Researcher: The surface this minibinder covers on Sf122, from Spodoptera frugiperda nuclear polyhedrosis virus, is a patch of strands bordered by helices and loops.

The target sequence is: MLVLLKNSYKTAMFAFKCPYTENYISVYLNYKTYYFDYYELMVLLEIFCGGQDNILKKGGCDKIINRLKKARFLKIHEAIVLLDCFLNTEKIQKYILNEIYPKLLKYKKNML

The starting binder, 67 residues long, is: DDENVIEFNSPEMKEAAARRFDAADSGDRKGLKEFRRELTESFKKEKDPKTKKQLEILIQQINYFLQ

Structure prediction before any mutation:
């Protein structure tokens, strides 16, 4: 899954302000791949959705969620898969895909 | 140039982000508690608003993991 190499000091980090909360979404760049933090995303879901009644897990996702938790650092598609396991996450998914991802592509090109 | 994005691009902040990334990935709770203490002391001393915000974000990430 994710491989963390000894060259971790070459890791860059970006923090994107979430327009729906006061919190940031962190993205790590390691060897030209972008990673999201599972625990940060889960806290963001709790904050964004306002407690238990607003964050509901879709049926049949337990295996997928457990696998992503063990991976801890998620590629963009894995972050979207995680969020899509919960109801009412479309706005956050769209923010990642439409706002964060294009900016990450720009940063990657600028790094050559 | 994007006010909604904070890039951790200084050598010091890249090292800090990498240290947090590595400690979190390995489950090193003791190392994260020590790092949080170091970051908090740096936060208190830091006068540059951008760097101070970067430190705050790293501390918050450690808090998320340790809770």
């Amino acid at each position: 899954m994710l491989v963390l190499l000894k060259n971790s000091y070459k890791t860059a980090m970006f923090a994107f302000k979430c327009p729906y909360t006061e919190n940031y979404i962190s993205v790590y760049l390691n060897y030209k791949t972008y990673y999201f933090d599972y625990y940060e995303l889960m806290v963001l879901l709790e904050i964004f959705c306002g407690g238990q009644d607003n964050i509901l897990k879709k049926g049949g996702c337990d295996k997928i969620i457990n696998r992503l938790k063990k991976a801890r650092f998620l590629k963009i598609h894995e972050a979207i898969v995680l969020l899509d396991c919960f109801l009412n996450t479309e706005k956050i998914q769209k923010y990642i895909l439409n706002e964060i991802y294009p900016k990450l592509l720009k940063y990657k090109k600028n790094m050559l | 140039d994007d006010e909604n994005v904070i890039e951790f691009n200084s050598p010091e902040m890249k090292e800090a982000a990498a240290r947090r990334f590595d400690a979190a990935d390995s489950g090193d709770r003791k190392g994260l508690k020590e790092f949080r203490r170091e970051l908090t002391e740096s936060f208190k001393k830091e006068k540059d608003p951008k760097t101070k915000k970067q430190l705050e974000i790293l501390i918050q990430q450690i808090n998320y993991f340790l809770q």

How do they meet?

Modeller: A short binder strand pairs with target M13 to K17, while the binder's first and third helices cover a patch including target M13, Y24, Y28, Y39 and F73. All structures and binding outcomes here are computed, not measured. Each variant is compared with the template, the best design so far.

Researcher: What does F21V do in the binder's first helix?

Modeller: It is predicted to bind more weakly, so the template stays. F21 rests against target Y28 and F73, whereas the valine variant has no reliable placement. A small, branched side chain probably cannot reach those rings.

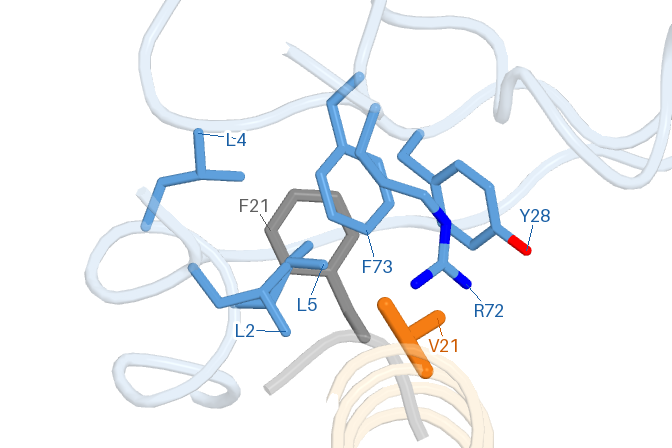
F21V near target Y28, R72 and F73, with the old side chain gray, the new one orange and target residues blue. Dashes in these pictures mark polar contacts in a single prediction; the text goes by what most predictions agree on, which may be fewer bonds.

Researcher: And Q61N, in the third helix?

Modeller: That variant is predicted to bind far more tightly and becomes the template. Glutamine hydrogen-bonds to target S26, Y28 and E40; asparagine keeps S26 and Y28. The shorter amide may fit with less strain, though the contacts alone don't explain the gain.

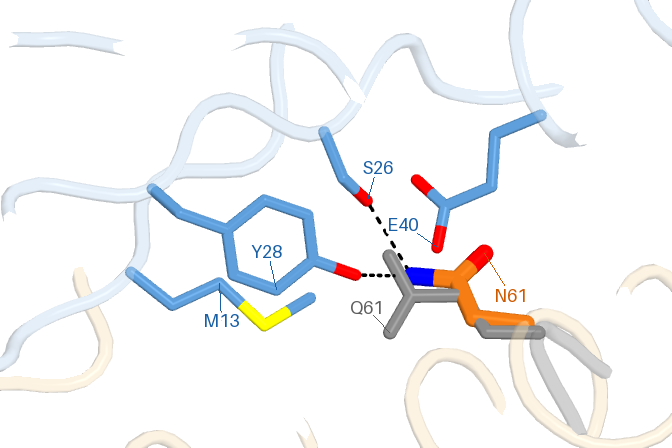
Q61N among target M13, S26, Y28 and E40.

Researcher: What about L58F, a turn away?

Modeller: It is far less likely to bind, by the model. L58 lies against target M13, and with phenylalanine no convincing complex emerges. The rigid ring may be too bulky for that space.

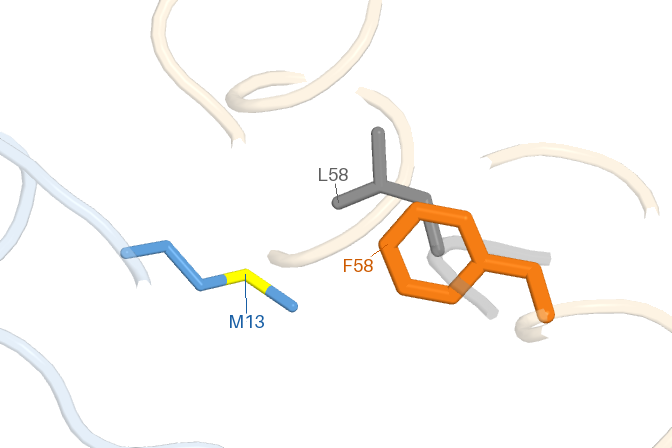
L58F beside target M13.

Researcher: How does F65M fare, further along that helix?

Modeller: It is predicted to bind more weakly. F65 leans on target Y39 and R72, while methionine only grazes target D37 and R72. A flexible chain seems a poor substitute for the broad aromatic face.

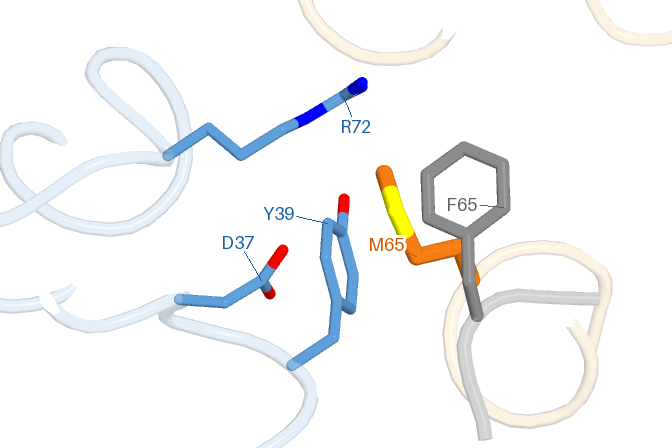
F65M with target D37, Y39 and R72.

Researcher: And A18S, in the first helix?

Modeller: Predicted binding is about the same, so alanine stays. Its packing against target T11 becomes a hydrogen bond to that residue's backbone. Binder E15 gains a salt bridge to target K10 and binder F21 reaches T11, but binder K53 leaves target Y24. These shifts may cancel out.

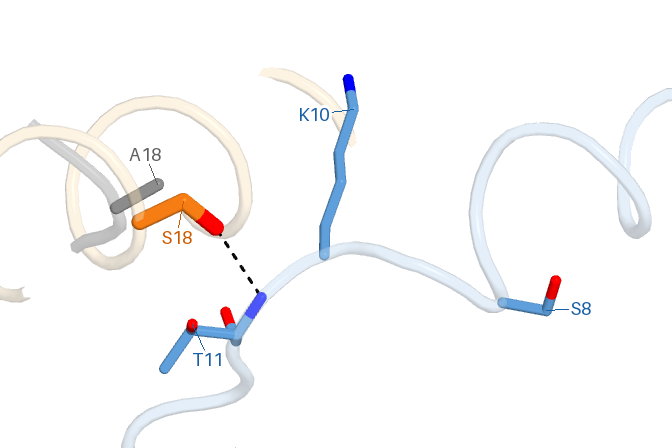
A18S near target S8, K10 and T11.

Researcher: What happens with V5A, on the binder's strand?

Modeller: The model makes it less likely to bind. Both side chains touch target F16, but alanine presumably buries less hydrophobic surface. Elsewhere, binder N61 gains a hydrogen bond to target E40, and binder Y64 loses its bond to target N23.

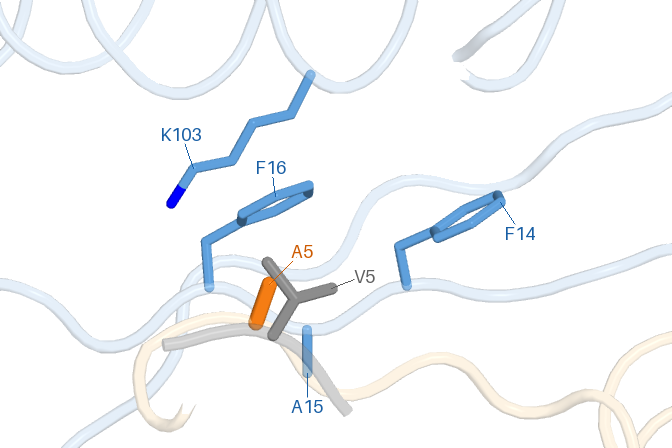
V5A with target F14, A15, F16 and K103.

Researcher: What of A17R, in the first helix?

Modeller: It is predicted to bind far more weakly. A17 sits against target M13, and the arginine variant finds no settled position. Such a close approach probably leaves no room for a long, charged chain.

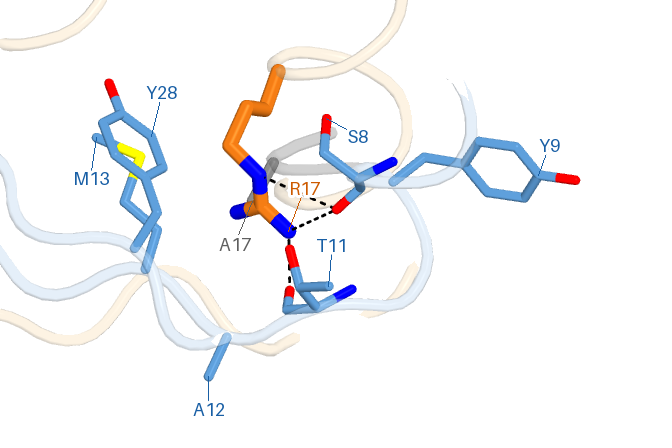
A17R near target S8, T11, M13 and Y28.

Researcher: How about I6L+A24R, in the strand and first helix?

Modeller: The pair is far less likely to bind, by the model. In the template, I6 pairs its backbone with target A15 and touches Y24, while A24 makes a backbone hydrogen bond with target R72 and touches F73. The variant cannot be placed confidently, and neither mutation can be singled out.

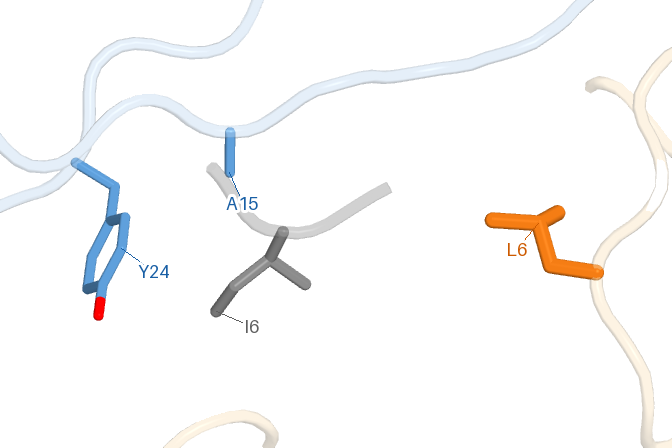
I6L laid onto the template's pose, with target A15 and Y24.

Researcher: And F8H, in the loop after the strand?

Modeller: This one is predicted to bind much more weakly. F8 meets target M13 through backbone pairing and nestles against target M13 and F14. With histidine the complex is uncertain, perhaps because a smaller, more polar ring supports the strand's end poorly.

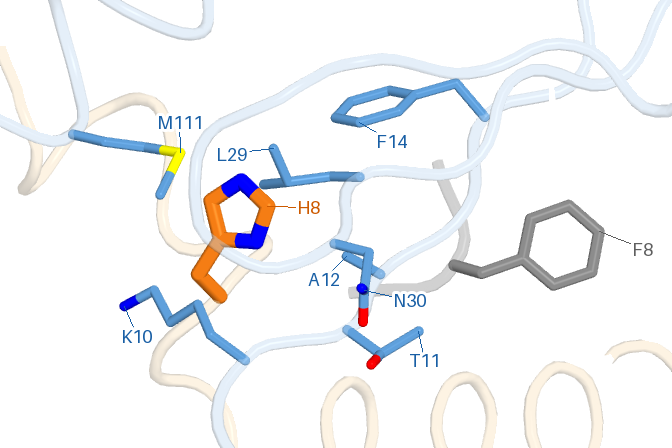
F8H overlaid on the template's pose, near target T11, A12 and F14.

Researcher: What does I6E+E7F do to the strand?

Modeller: It leaves the design far less likely to bind, by the model. The template sets I6 against target A15 and Y24, and E7 against target F14; the variant has no dependable arrangement. Burying a charge at position 6 could be costly, but the mutations aren't separated.

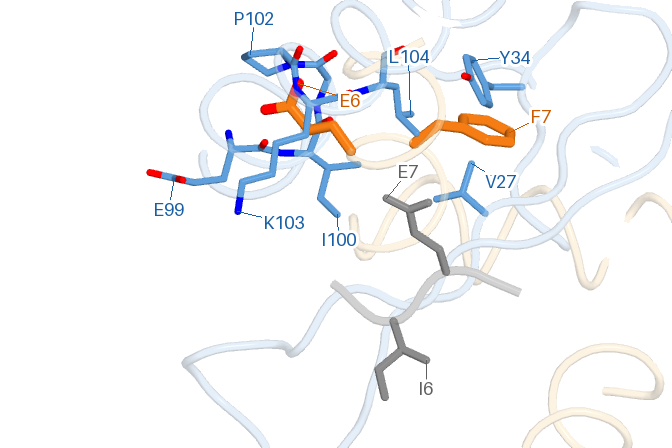
I6E+E7F laid onto the template's pose, with target V27, Y34 and E99 to L104.

Researcher: And A18L+F65I, one in each contacting helix?

Modeller: Together they are predicted to bind far more weakly. A18 touches target T11 and F65 covers target Y39 and R72, but their replacements cannot be located reliably. Leucine may crowd its site, isoleucine may cover too little, or both.

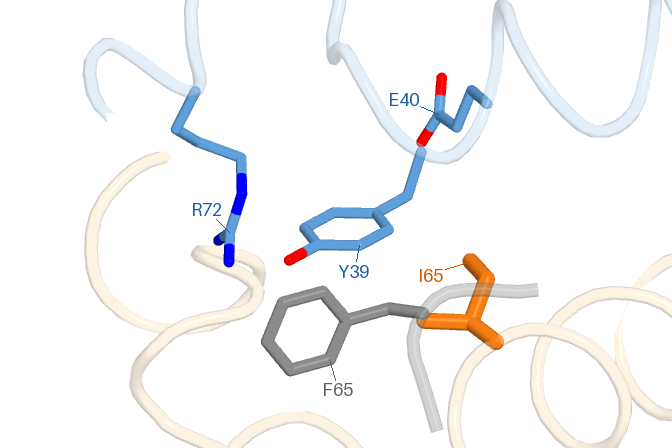
F65I overlaid on the template's pose, with target Y39, E40 and R72.

Researcher: What about F21E?

Modeller: By the model, it is much less likely to bind. In this template F21 lies among target Y28, N30, Y35 and F73, and glutamate yields no trustworthy complex. That largely aromatic pocket probably cannot compensate a carboxylate for losing water.

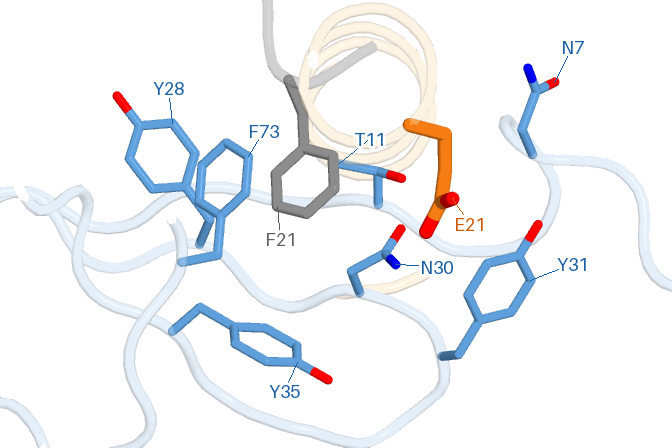
F21E laid onto the template's pose, among target Y28, N30, Y35 and F73.

Researcher: How does A24T fare, a turn along?

Modeller: It is predicted to bind far more tightly and joins Q61N in the template. Threonine keeps the contact with target F73, while the backbone hydrogen bond to target R72 passes from binder position 24 to D25. Binder K53 loses target Y24. Threonine's modest extra bulk may fill the space beside F73 better.

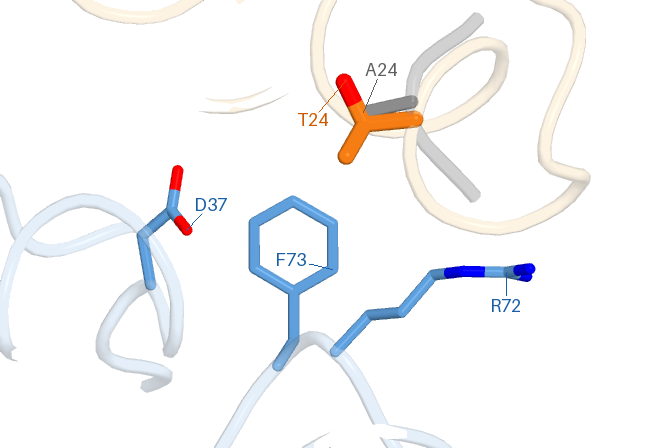
A24T beside target D37, R72 and F73.

Researcher: And E7K+F65Y, in the strand and third helix?

Modeller: That combination is predicted to bind much more weakly. E7 lies along target F14 and Y107, and F65 against target Y39; the variant has no clear binding mode. Either the reversed charge or the added hydroxyl could be responsible.

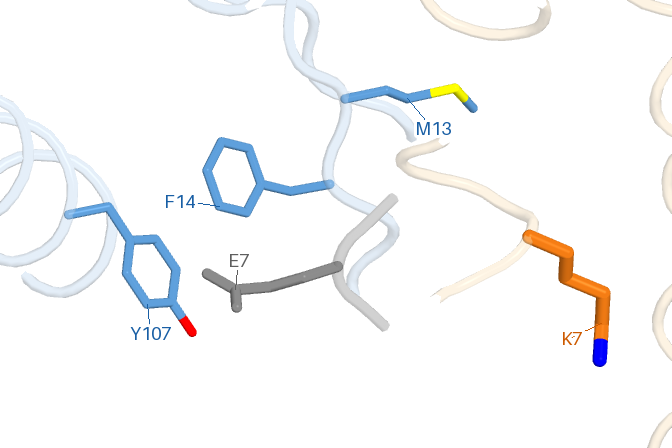
E7K from the paired variant, overlaid on the template's pose near target M13, F14 and Y107.

Researcher: What does E7K do alone?

Modeller: It too is far less likely to bind, by the model. No reliable contacts replace those with target F14 and Y107. E7K thus suffices for a large loss, leaving the effect of F65Y unknown. Charge may matter, though E7 has no salt bridge to the target that would explain it.

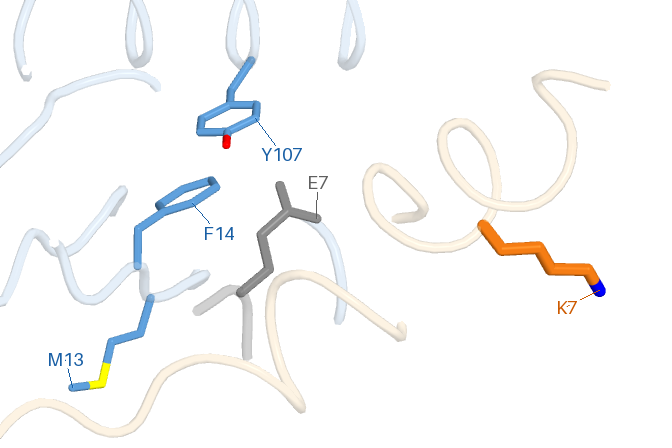
E7K alone, overlaid on the template's pose near target M13, F14 and Y107.

Researcher: What about S10T+D25K, in the loop and first helix?

Modeller: The pair is predicted to bind more tightly, and both enter the template. Position 10 has no lasting target contact either way, and K25 keeps aspartate's backbone bond to target R72 and contact with F73. Binder E7 loses target Y107, and binder N61 its hydrogen bond to target Y28. These contacts don't explain the gain, and neither mutation can claim it alone.

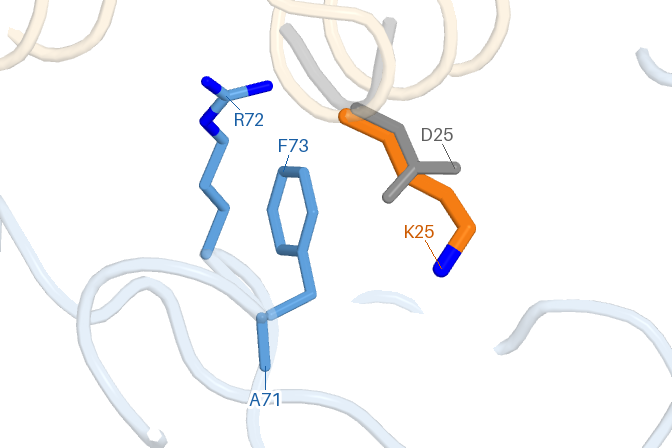
D25K with target A71, R72 and F73.

Researcher: And K14E, early in the first helix?

Modeller: Predicted binding is essentially unchanged, so lysine stays. K14 only brushes target S8 and T11, whereas glutamate forms a salt bridge with target K10. At the interface's rim, water probably competes with that pairing.

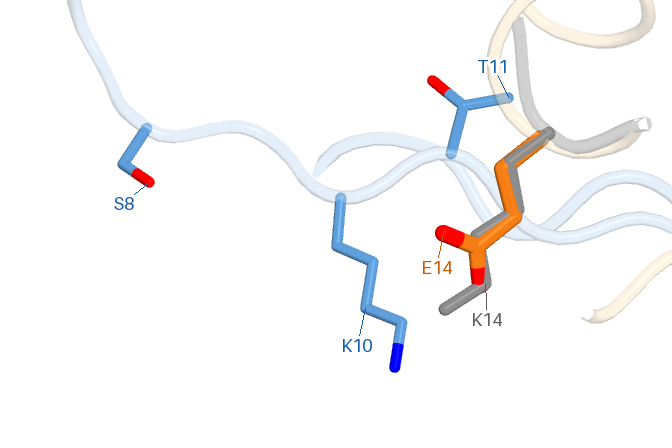
K14E near target S8, K10 and T11.

Researcher: How about Q60I, in the third helix?

Modeller: It is about as likely to bind, by the model, and isn't kept. Glutamine skims target N23 and isoleucine makes no persistent contact, so little seems to be lost or gained.

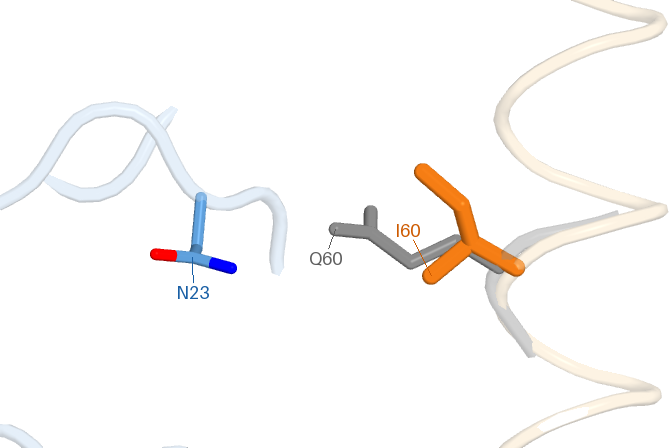
Q60I near target N23.

Researcher: What happens with F8T+Q60H?

Modeller: It is predicted to bind far more weakly. F8 pairs with and rests on target M13, while Q60 scarcely reaches target N23; the variant has no well-defined placement. The F8H and Q60I results point toward loss of the phenyl ring as the cause, without proving it.

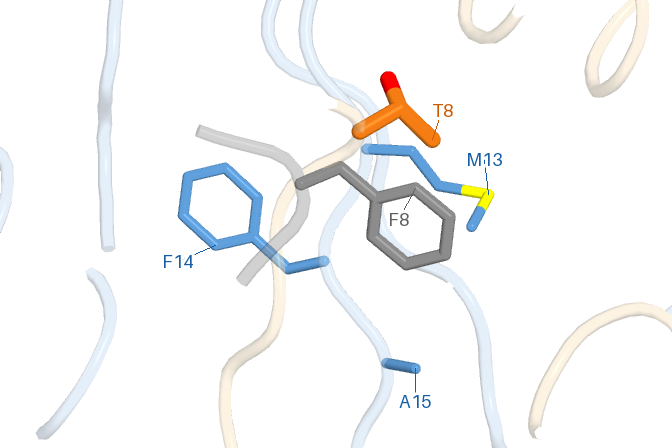
F8T with target M13, F14 and A15.

Researcher: Which design comes out best overall?

Modeller: The one carrying S10T+A24T+D25K+Q61N. It is predicted to bind far more tightly than the start, with a confidently modelled interface.

Its sequence is: DDENVIEFNTPEMKEAAARRFDATKSGDRKGLKEFRRELTESFKKEKDPKTKKQLEILIQNINYFLQ

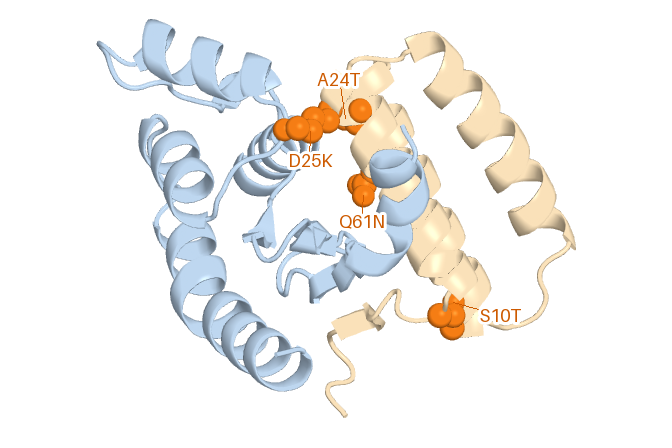
The whole final complex, with the target pale blue, the binder pale orange and side chains that differ from the start as orange spheres.

Researcher: So what does this target want from a binder?

Modeller: The predictions favor backbone pairing from binder N4, I6 and F8 to target K17, A15 and M13, supported by valine at binder position 5, glutamate at 7 and the phenyl ring at 8. They favor phenylalanine at 21 in the target's aromatic pocket and at 65 against target Y39, with small A17 and aliphatic L58 around target M13. A short amide suits binder position 61, facing target S26, and threonine suits 24, beside target F73. Binder T10 and K25 are supported only as a pair. Binder D2 and R20 form salt bridges with target K103 and D37, and binder Y64 covers target Y39, E40 and V43, though no variant tests them.

The predictions argue against adding bulk around target M13, shrinking binder V5, putting lysine at 7, or replacing the rings at 8, 21 and 65. Extra polar contacts from positions 14 and 18 bring no clear predicted benefit.